# Side-chain choices for an antibody against a RelE/ParE toxin

The target is a type II toxin-antitoxin RelE/ParE family toxin from Nocardiopsis, or possibly one domain of it: MYKVDFDDVAKEQLRELPEHLRPPLAALMDLLELQPWSGAPYNRARPDANIRVHSLGEESQCSVIYLIVDHLELVEILRIIWVD

The starting binder is an antibody Fv: VH: QVQLVQSGAEVKKPGSSVKVSCKASGYNLSYSLLNWVRQAPGQGLEWIGQIIPFIGYKNYNAKFQGRVTITVDKSTTTAYMELSSLRSEDTAVYFCAGWYNKKGGPNSYYWGQGTTVTVSS VL: DIQMTQSPSSLSASVGDRVTITCKASQDIHKNLAWYQQKPGKAPKFLIYYGDRRAWGVPDRFSGSGSGTDFTLTISSLQPEDFATYFCQQYRGSTSTFGQGTKLEIK

In silico complex, binder last:
């Protein structure tokens, strides 16, 4: 299983995350522990790159940008960005 | 204690639709990765798609895109797989399978008992 | 899609034998591979995930190995209940595929 962690910017964003997005984010972290490469490429010109994105919410109101390090079995959440 | 129980066998005509249910007990499907897999008589396993309801995450095998819909009723903890425009080639046993990752507890992939769908004239 | 090819398609062995089954991916899947056991008329049983980790309650005689494209399931000492069909599954990205299966029969 991959270990999921947050960089310092993402930790600050998590502190401000609306309550209704917290359960979906927790579910996403469980997915990332198992299938981190299920996310879309952050840069569509680099489809095999290890920076990935998942969207949360029915209208994709929240984007989670993360880095995969296969060798370390690590996922680092870099940014959590939402629109209210 | 974790259990996935599926709906009973179905006999369908070509061109119709089938909706198979998968009810969870012992854990909450809304937070969990759930897959649908089928097996035609004498054949191997074929992945249909997956869902995590709380994140709005769904993916389908391209072979079934446009004919399959996977949903979860959060209030009843019941998942559904609906396959439309049925053909004789869709005759198979359909399984739901859920990934259960309990912190400090068992990690396992739990399978439903299967639902036989027969498509014939 | 990532194709999964198992070898052999079938295998005959005796109780107590050491058995290996291989699975080859058409492209790099790192360790994102699972193994399943299936007996006739039953749902598959989860054995191994992440290439080499045993699922809950799976006996120690089952072991997985490999990374990248080449993977092996090993049963160190065959028991009567181990005669079944075995499938590998890749779950690298947003889609998944199974190998065609390996039937393990009593000799």
């Amino acid at each position: 299983m991959y270990k999921v962690d947050f960089d310092d910017v993402a930790k600050e964003q998590l502190r401000e995350l609306p309550e209704h997005l917290r359960p979906p984010l927790a579910a996403l972290m469980d997915l990332l522990e198992l299938q981190p490469w299920s996310g879309a490429p952050y840069n569509r010109a680099r489809p095999d790159a290890n920076i990935r994105v998942h969207s949360l919410g029915e209208e994709s109101q929240c984007s989670v940008i993360y880095l995969i390090v296969d060798h370390l079995e690590l996922v680092e959440i870099l940014r959590i960005i939402w629109v209210d | 204690q974790v259990q996935l129980v599926q709906s009973g066998a179905e006999v369908k005509k070509p061109g119709s639709s089938v909706k198979v249910s998968c009810k969870a007990s012992g854990y909450n499907l809304s937070y969990s990765l759930l897959n649908w897999v089928r097996q035609a008589p004498g054949q191997g396993l074929e992945w249909i798609g997956q869902i995590i309801p709380f994140i709005g995450y769904k993916n389908y095998n391209a072979k079934f895109q446009g004919r399959v819909t996977i949903t979860v009723d959060k209030s009843t903890t019941t998942a559904y797989m609906e396959l439309s425009s049925l053909r004789s080639e869709d005759t198979a046993v359909y399984f739901c399978a859920g990934w259960y990752n309990k912190k400090g507890g068992p990690n396992s992939y739990y399978w439903g008992q299967g639902t036989t769908v027969t498509v014939s004239s | 899609d990532i194709q999964m090819t198992q070898s052999p398609s079938s295998l005959s062995a005796s109780v107590g034998d050491r058995v290996t089954i291989t699975c080859k991916a058409s492209q790099d899947i790192h360790k994102n591979l699972a193994w399943y056991q299936q007996k006739p008329g039953k749902a598959p049983k989860f054995l191994i995930y992440y290439g080499d980790r045993r699922a809950w309650g799976v006996p120690d005689r089952f072991s997985g190995s490999g990374s990248g494209t080449d993977f092996t399931l090993t049963i160190s000492s065959l028991q009567p209940e181990d005669f079944a069909t075995y499938f590998c599954q890749q779950y690298r990205g947003s889609t998944s595929t199974f190998g065609q299966g390996t039937k393990l029969e009593i000799k």

The site centres on the target's helical residues from Pro23 to Leu34, which mostly face the heavy chain. The light chain covers target Gln35 and Trp37, along with Met1, Tyr2 and the acidic Asp70 and Glu73. Numbering runs sequentially along each chain.

Every structure and outcome here is computed, and none is measured. Each mutant is compared with the parent, meaning the best design so far, and its swaps carry forward only if it improves on that parent.

## Mutant 1

Light-chain arginine 53 goes to lysine, glycine 93 to methionine and serine 94 to arginine. Arg53 forms a salt bridge with target Glu73, the Gly93 backbone hydrogen-bonds to target Gln35, and Ser94 grazes target Trp37 and Ser38.

The predicted outcome is no real change in binding. Met93 rests on target Trp37, and Arg94 hydrogen-bonds to the backbone of target Ser38. Both old polar links go, but light-chain Lys31 picks up Glu73, so gains and losses may cancel.

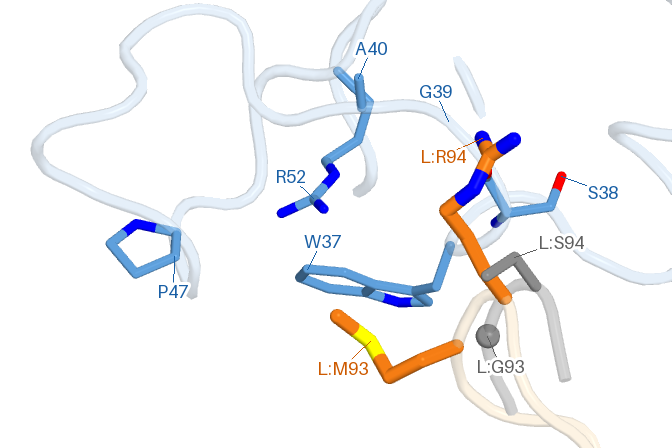
Light-chain glycine 93 to methionine and serine 94 to arginine near target Trp37 and Ser38, with old side chains gray, new ones orange and target residues blue. The close-ups each come from a single predicted structure, whose polar contacts are dashed; a bond that most other predictions lack is treated as absent in the text.

## Mutant 2

The swap is light-chain asparagine 32 to proline, at a position that brushes target Tyr2 and Leu34.

In summary, the prediction is a neutral change. Proline makes no lasting contact, while light-chain Tyr91 gains a backbone hydrogen bond to target Gln35. The asparagine probably contributes little in this parent.

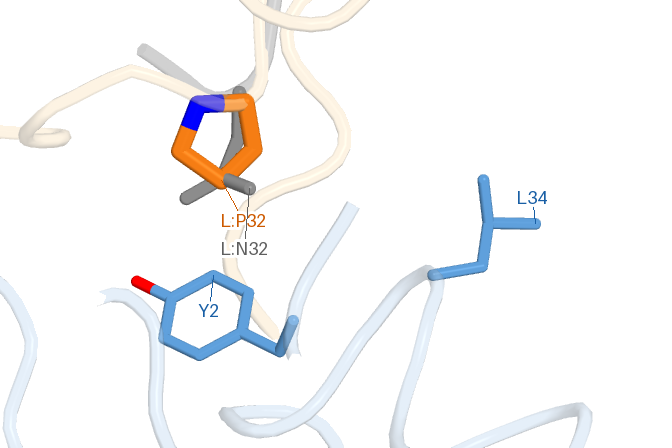
Light-chain asparagine 32 to proline, with target Tyr2 and Leu34.

## Mutant 3

Light-chain serine 94, at the edge of target Trp37 and Ser38, changes to valine.

Introduced into the binder, valine leaves predicted affinity conserved. It sits against target Ser38, but light-chain Gly93 loses its bond to target Gln35, plausibly an even trade.

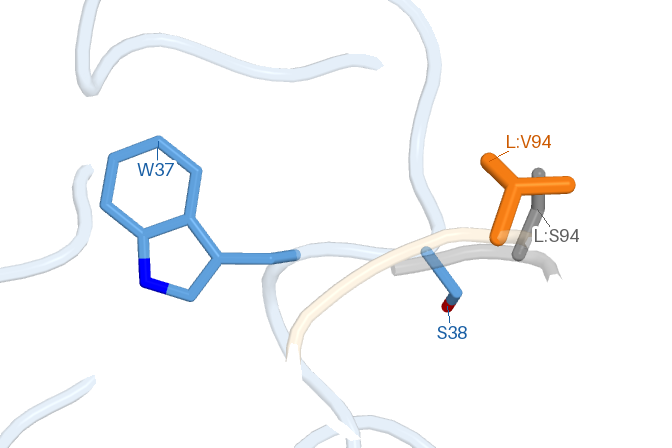
Light-chain serine 94 to valine, with target Trp37 and Ser38.

## Mutant 4

Light-chain arginine 53, the salt-bridge partner of target Glu73, becomes asparagine.

Computed affinity matches the parent's. Asn53 holds no contact, but light-chain Lys31 again pairs with Glu73, and light-chain Tyr50 meets target Met1. Another positive side chain can apparently stand in for the arginine.

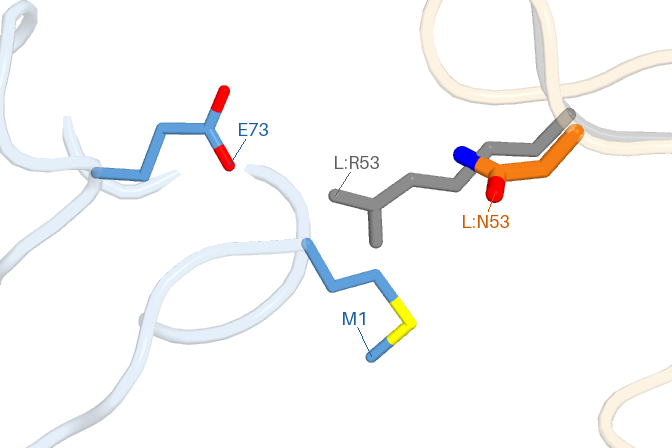
Light-chain arginine 53 to asparagine, with target Met1 and Glu73.

## Mutant 5

Heavy-chain isoleucine 55 to leucine accompanies light-chain tyrosine 50 to lysine. Ile55 nestles among target Pro24, Leu28 and Leu56, while Tyr50 lies against target Tyr2 and Glu73.

The mutant ends up binding far worse in the prediction. Its placement on the target is too uncertain to assign contacts. Altered branching in a hydrophobic patch, loss of an aromatic ring, or both could be responsible.

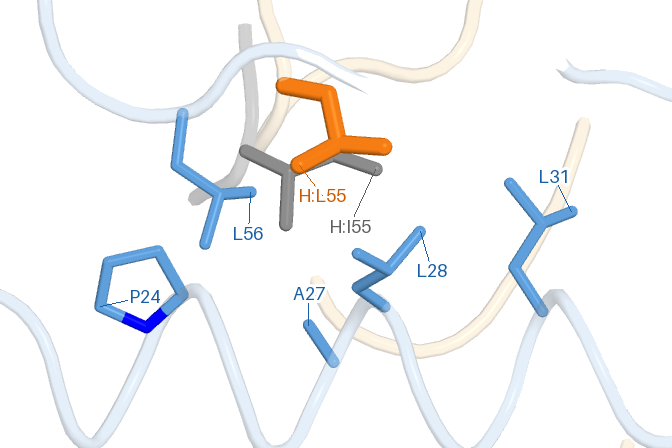
Heavy-chain isoleucine 55 to leucine, with target Pro24, Leu28 and Leu56.

## Mutant 6

Heavy-chain tyrosine 31 goes to phenylalanine, leucine 33 to tyrosine and isoleucine 55 to leucine. Tyr31 touches target Pro23, Leu33 skims target Leu34 and Gln35, and Ile55 occupies its hydrophobic patch.

Here predicted binding is greatly diminished, again without a reliable model of the complex. Leu55 is shared with the previous mutant and so falls under suspicion, although a bulky tyrosine at 33 could also interfere.

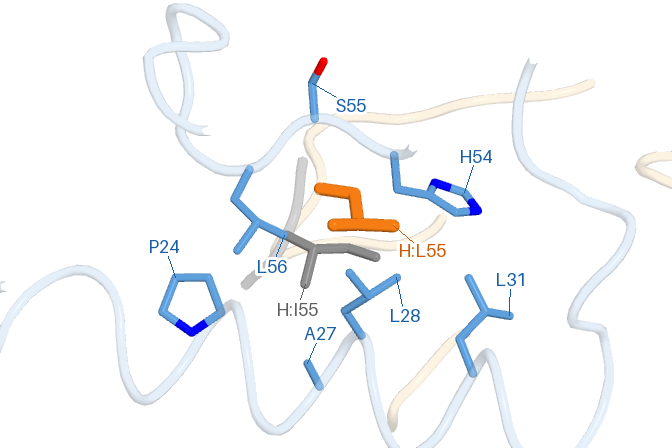
Heavy-chain isoleucine 55 to leucine, with target Pro24, Leu28, Leu31 and Leu56.

## Mutant 7

Heavy-chain phenylalanine 54 to leucine is paired with light-chain tyrosine 49 to phenylalanine. The old rings contact target Pro23 and Met1, respectively.

The outcome is a predicted loss of binding. No dependable bound arrangement emerges, so contacts cannot show whether the lost ring or the lost hydroxyl matters.

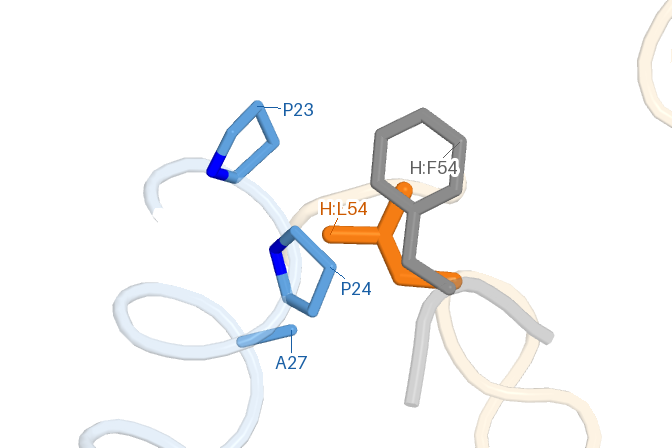
Heavy-chain phenylalanine 54 to leucine, overlaid on the parent's pose, with target Pro23, Pro24 and Ala27.

## Mutant 8

Heavy-chain glutamine 50, just within reach of target Gln35, changes to asparagine.

In sum, the computed effect is neutral. The shorter amide gives up a contact that was probably worth little, and the backbone of light-chain Tyr91 bonds to Gln35.

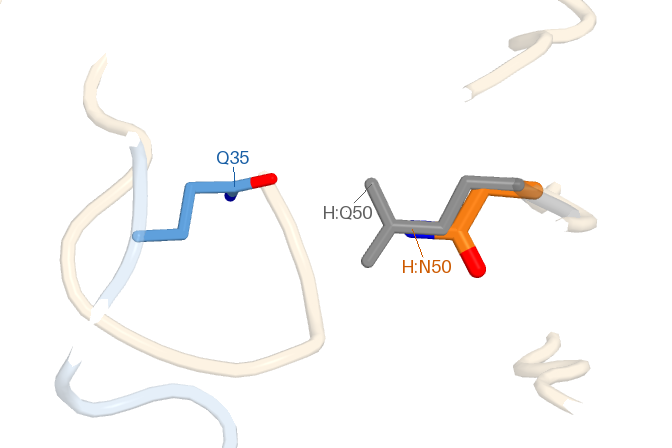
Heavy-chain glutamine 50 to asparagine, with target Gln35.

## Mutant 9

Light-chain serine 96, which has no stable contact with the target, becomes phenylalanine.

This swap gives improved predicted affinity, and the mutant becomes the parent. The ring packs against target Gln35, likely filling space that serine leaves empty. The gain comes despite weakened or lost contacts between heavy-chain Trp99 and target Met1, heavy-chain Asn101 and target Glu33, and light-chain Tyr91 and target Leu34.

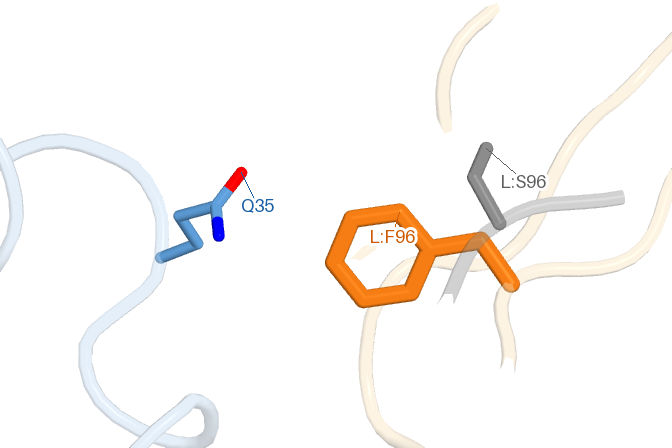
Light-chain serine 96 to phenylalanine, with target Gln35.

## Mutant 10

Heavy-chain isoleucine 52 goes to phenylalanine and asparagine 101 to arginine. Ile52 leans on target Leu31, and Asn101 now only grazes target Met1 and Glu33.

Modelled affinity increases relative to the parent, and both swaps carry forward. Phe52 spans target Ala27 and Leu31, Arg101 forms a salt bridge with target Glu33, and heavy-chain Phe54 and Ile55 also reach Ala27. Broader nonpolar coverage and charge pairing may both help, but their shares cannot be separated.

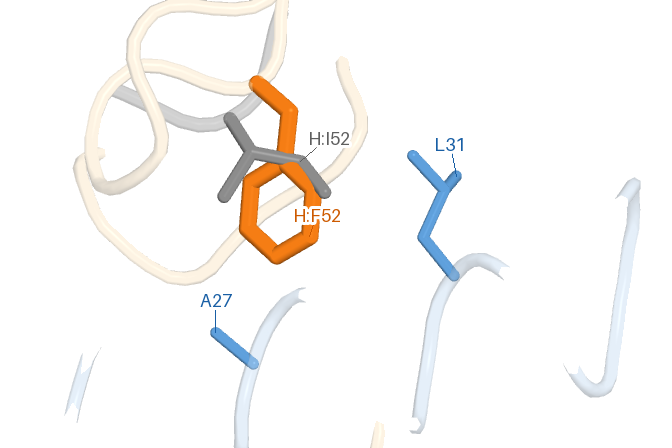
Heavy-chain isoleucine 52 to phenylalanine, with target Ala27 and Leu31.

## Mutant 11

Heavy-chain leucine 33 to methionine and tyrosine 57 to histidine join light-chain tyrosine 50 to leucine. On the target, Leu33 contacts Leu31 and Gln35; Tyr57 covers Leu31, Ser38 and His54; and Tyr50 covers Met1, Tyr2 and Glu73.

The binder is predicted to end up binding far worse. Of those target partners, Met33 keeps only Leu31, His57 only His54, and Leu50 only Met1. Light-chain Lys31 and Asn32 also lose polar links to target Glu73 and Tyr2. Shrinking two broad rings probably costs packing, though no swap is isolated.

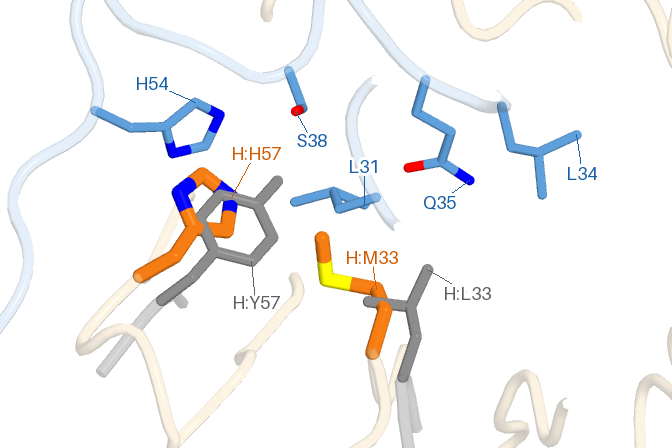
Heavy-chain tyrosine 57 to histidine and leucine 33 to methionine, with target Leu31, Gln35, Ser38 and His54.

## Mutant 12

Heavy-chain leucine 34 goes to isoleucine, tyrosine 57 to phenylalanine and lysine 103 to arginine. Only Tyr57 consistently touches the target, at Leu31, Ser38 and His54.

Here predicted binding is enhanced, and all three swaps enter the parent. Phe57 keeps the same partners, suggesting that the hydroxyl is dispensable, while Ile34 and Arg103 stay off the target. Heavy-chain Trp99 gains target Asp30, and target Glu73 trades its salt bridge with light-chain Lys31 for a hydrogen bond from light-chain Tyr50. These indirect shifts do not reveal which swap helps.

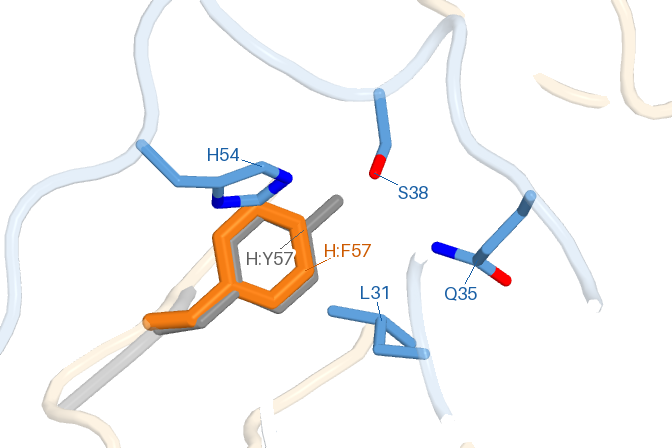
Heavy-chain tyrosine 57 to phenylalanine, with target Leu31, Ser38 and His54.

## Mutant 13

Heavy-chain leucine 33 to isoleucine and glutamine 50 to asparagine accompany light-chain tyrosine 50 to phenylalanine. Leu33 touches target Leu31, Gln50 now hydrogen-bonds to target Gln35, and Tyr50 bonds to target Glu73 while also covering Met1 and Tyr2.

The predicted outcome is a large loss of binding. Ile33 and Phe50 preserve the packing, but both hydrogen bonds vanish. Heavy-chain Arg101 also leaves target Glu33 and rests on Asp30. The lost polar links may explain the drop, even though light-chain Lys31 and Gly93 reconnect with target Glu73 and Gln35.

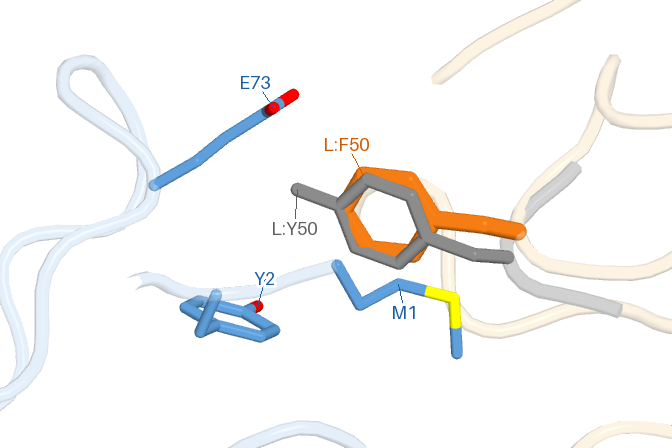
Light-chain tyrosine 50 to phenylalanine, with target Met1, Tyr2 and Glu73.

## Mutant 14

Light-chain arginine 92, lying against target Trp37, changes to glutamine.

The prediction amounts to a setback. Glutamine still meets Trp37, but light-chain Tyr50 loses its hydrogen bond to target Glu73. The contacts give no firm explanation; positive charge may suit this area, given the arginine's salt bridge to target Asp70 in the starting design.

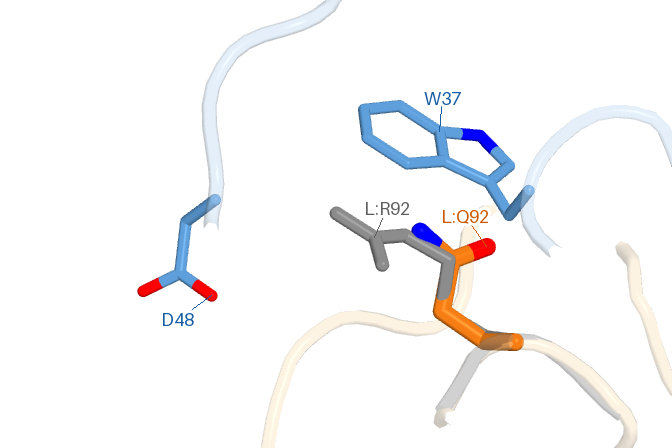
Light-chain arginine 92 to glutamine, with target Trp37 and Asp48.

## Mutant 15

Heavy-chain phenylalanine 54, which covers target Pro23, Pro24 and Ala27, becomes alanine.

With alanine introduced, expected affinity is conserved. Ala54 only skims the helix, and heavy-chain Tyr31 takes over from Ile55 on target Ala27, so the ring seems dispensable. Light-chain Arg53 loses target Met1, and light-chain Tyr50 again loses its hydrogen bond, suggesting that this bond alone does not explain the previous setback.

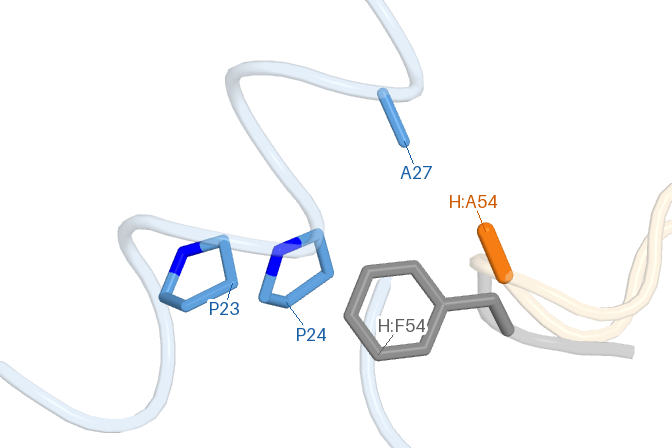
Heavy-chain phenylalanine 54 to alanine, with target Pro23, Pro24 and Ala27.

## Mutant 16

Heavy-chain tyrosine 109, in marginal contact with target Leu34, goes to phenylalanine.

Predicted affinity is level with the parent's. Phe109 has no persistent contact, and light-chain His30 gains target Tyr2. The hydroxyl is probably too peripheral to matter.

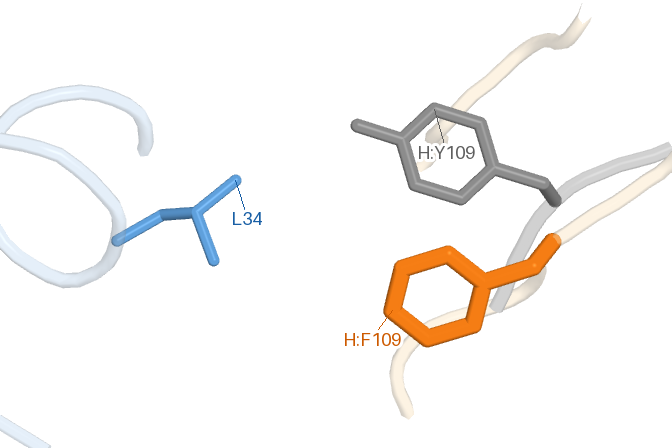
Heavy-chain tyrosine 109 to phenylalanine, with target Leu34.

## Mutant 17

Heavy-chain asparagine 107 to aspartate comes with light-chain glycine 93 to serine. Asn107 brushes target Met1 and Leu34, and Gly93 has no regular target partner in this parent.

The mutant is expected to bind about as well as before. Neither new residue engages the target, which likely explains the tolerance.

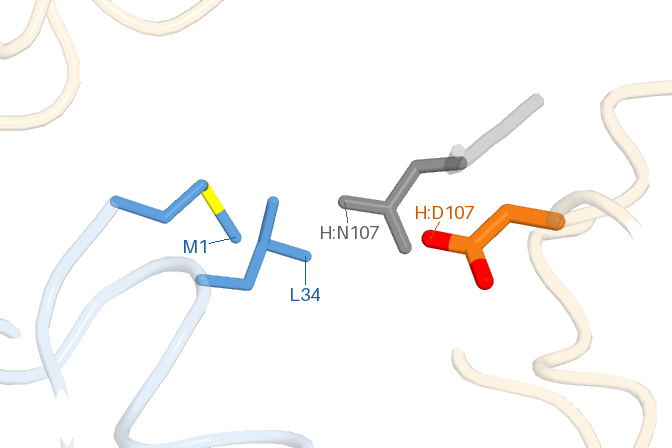
Heavy-chain asparagine 107 to aspartate, with target Met1 and Leu34.

## What this target wants

The best design is mutant 12, predicted to bind far better than the start: VH: QVQLVQSGAEVKKPGSSVKVSCKASGYNLSYSLINWVRQAPGQGLEWIGQIFPFIGFKNYNAKFQGRVTITVDKSTTTAYMELSSLRSEDTAVYFCAGWYRKRGGPNSYYWGQGTTVTVSS VL: DIQMTQSPSSLSASVGDRVTITCKASQDIHKNLAWYQQKPGKAPKFLIYYGDRRAWGVPDRFSGSGSGTDFTLTISSLQPEDFATYFCQQYRGSTFTFGQGTKLEIK

It carries light-chain Phe96 and heavy-chain Ile34, Phe52, Phe57, Arg101 and Arg103.

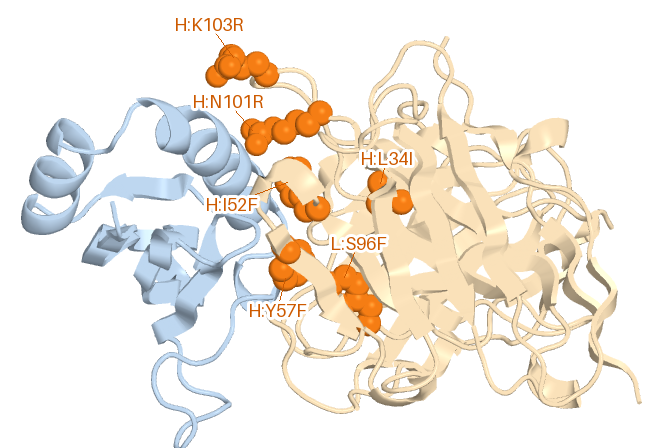
The final complex, with the target pale blue, the binder pale orange and side chains that differ from the start as orange spheres.

The predictions favor broad nonpolar coverage around target Ala27, Leu28 and Leu31, supplied by heavy-chain Phe52, Ile55 and Phe57 alongside Leu33. Nearby, heavy-chain Trp99 covers target Leu34, and the positive heavy-chain Arg101 pairs with target Asp30 and Glu33.

Target Gln35 is best served by a hydrogen bond from heavy-chain Gln50 and a ring at light-chain position 96, the only gain traced to a single swap. The predictions also favor light-chain Arg92 beside target Trp37, and light-chain Tyr50, which offers a ring to target Met1 and Tyr2 and a hydroxyl to Glu73.

They argue against glutamine at light-chain 92, and for caution in replacing light-chain Tyr50 or heavy-chain Leu33 and Ile55. Every mutant altering one of these three fares far worse, even with conservative swaps, although none is tested alone. Heavy-chain Leu54 combined with light-chain Phe49 is also disfavored. There appears to be more freedom at light-chain 53, 93 and 94 and heavy-chain 107 and 109, and heavy-chain 54 tolerates alanine despite the contacts its ring makes.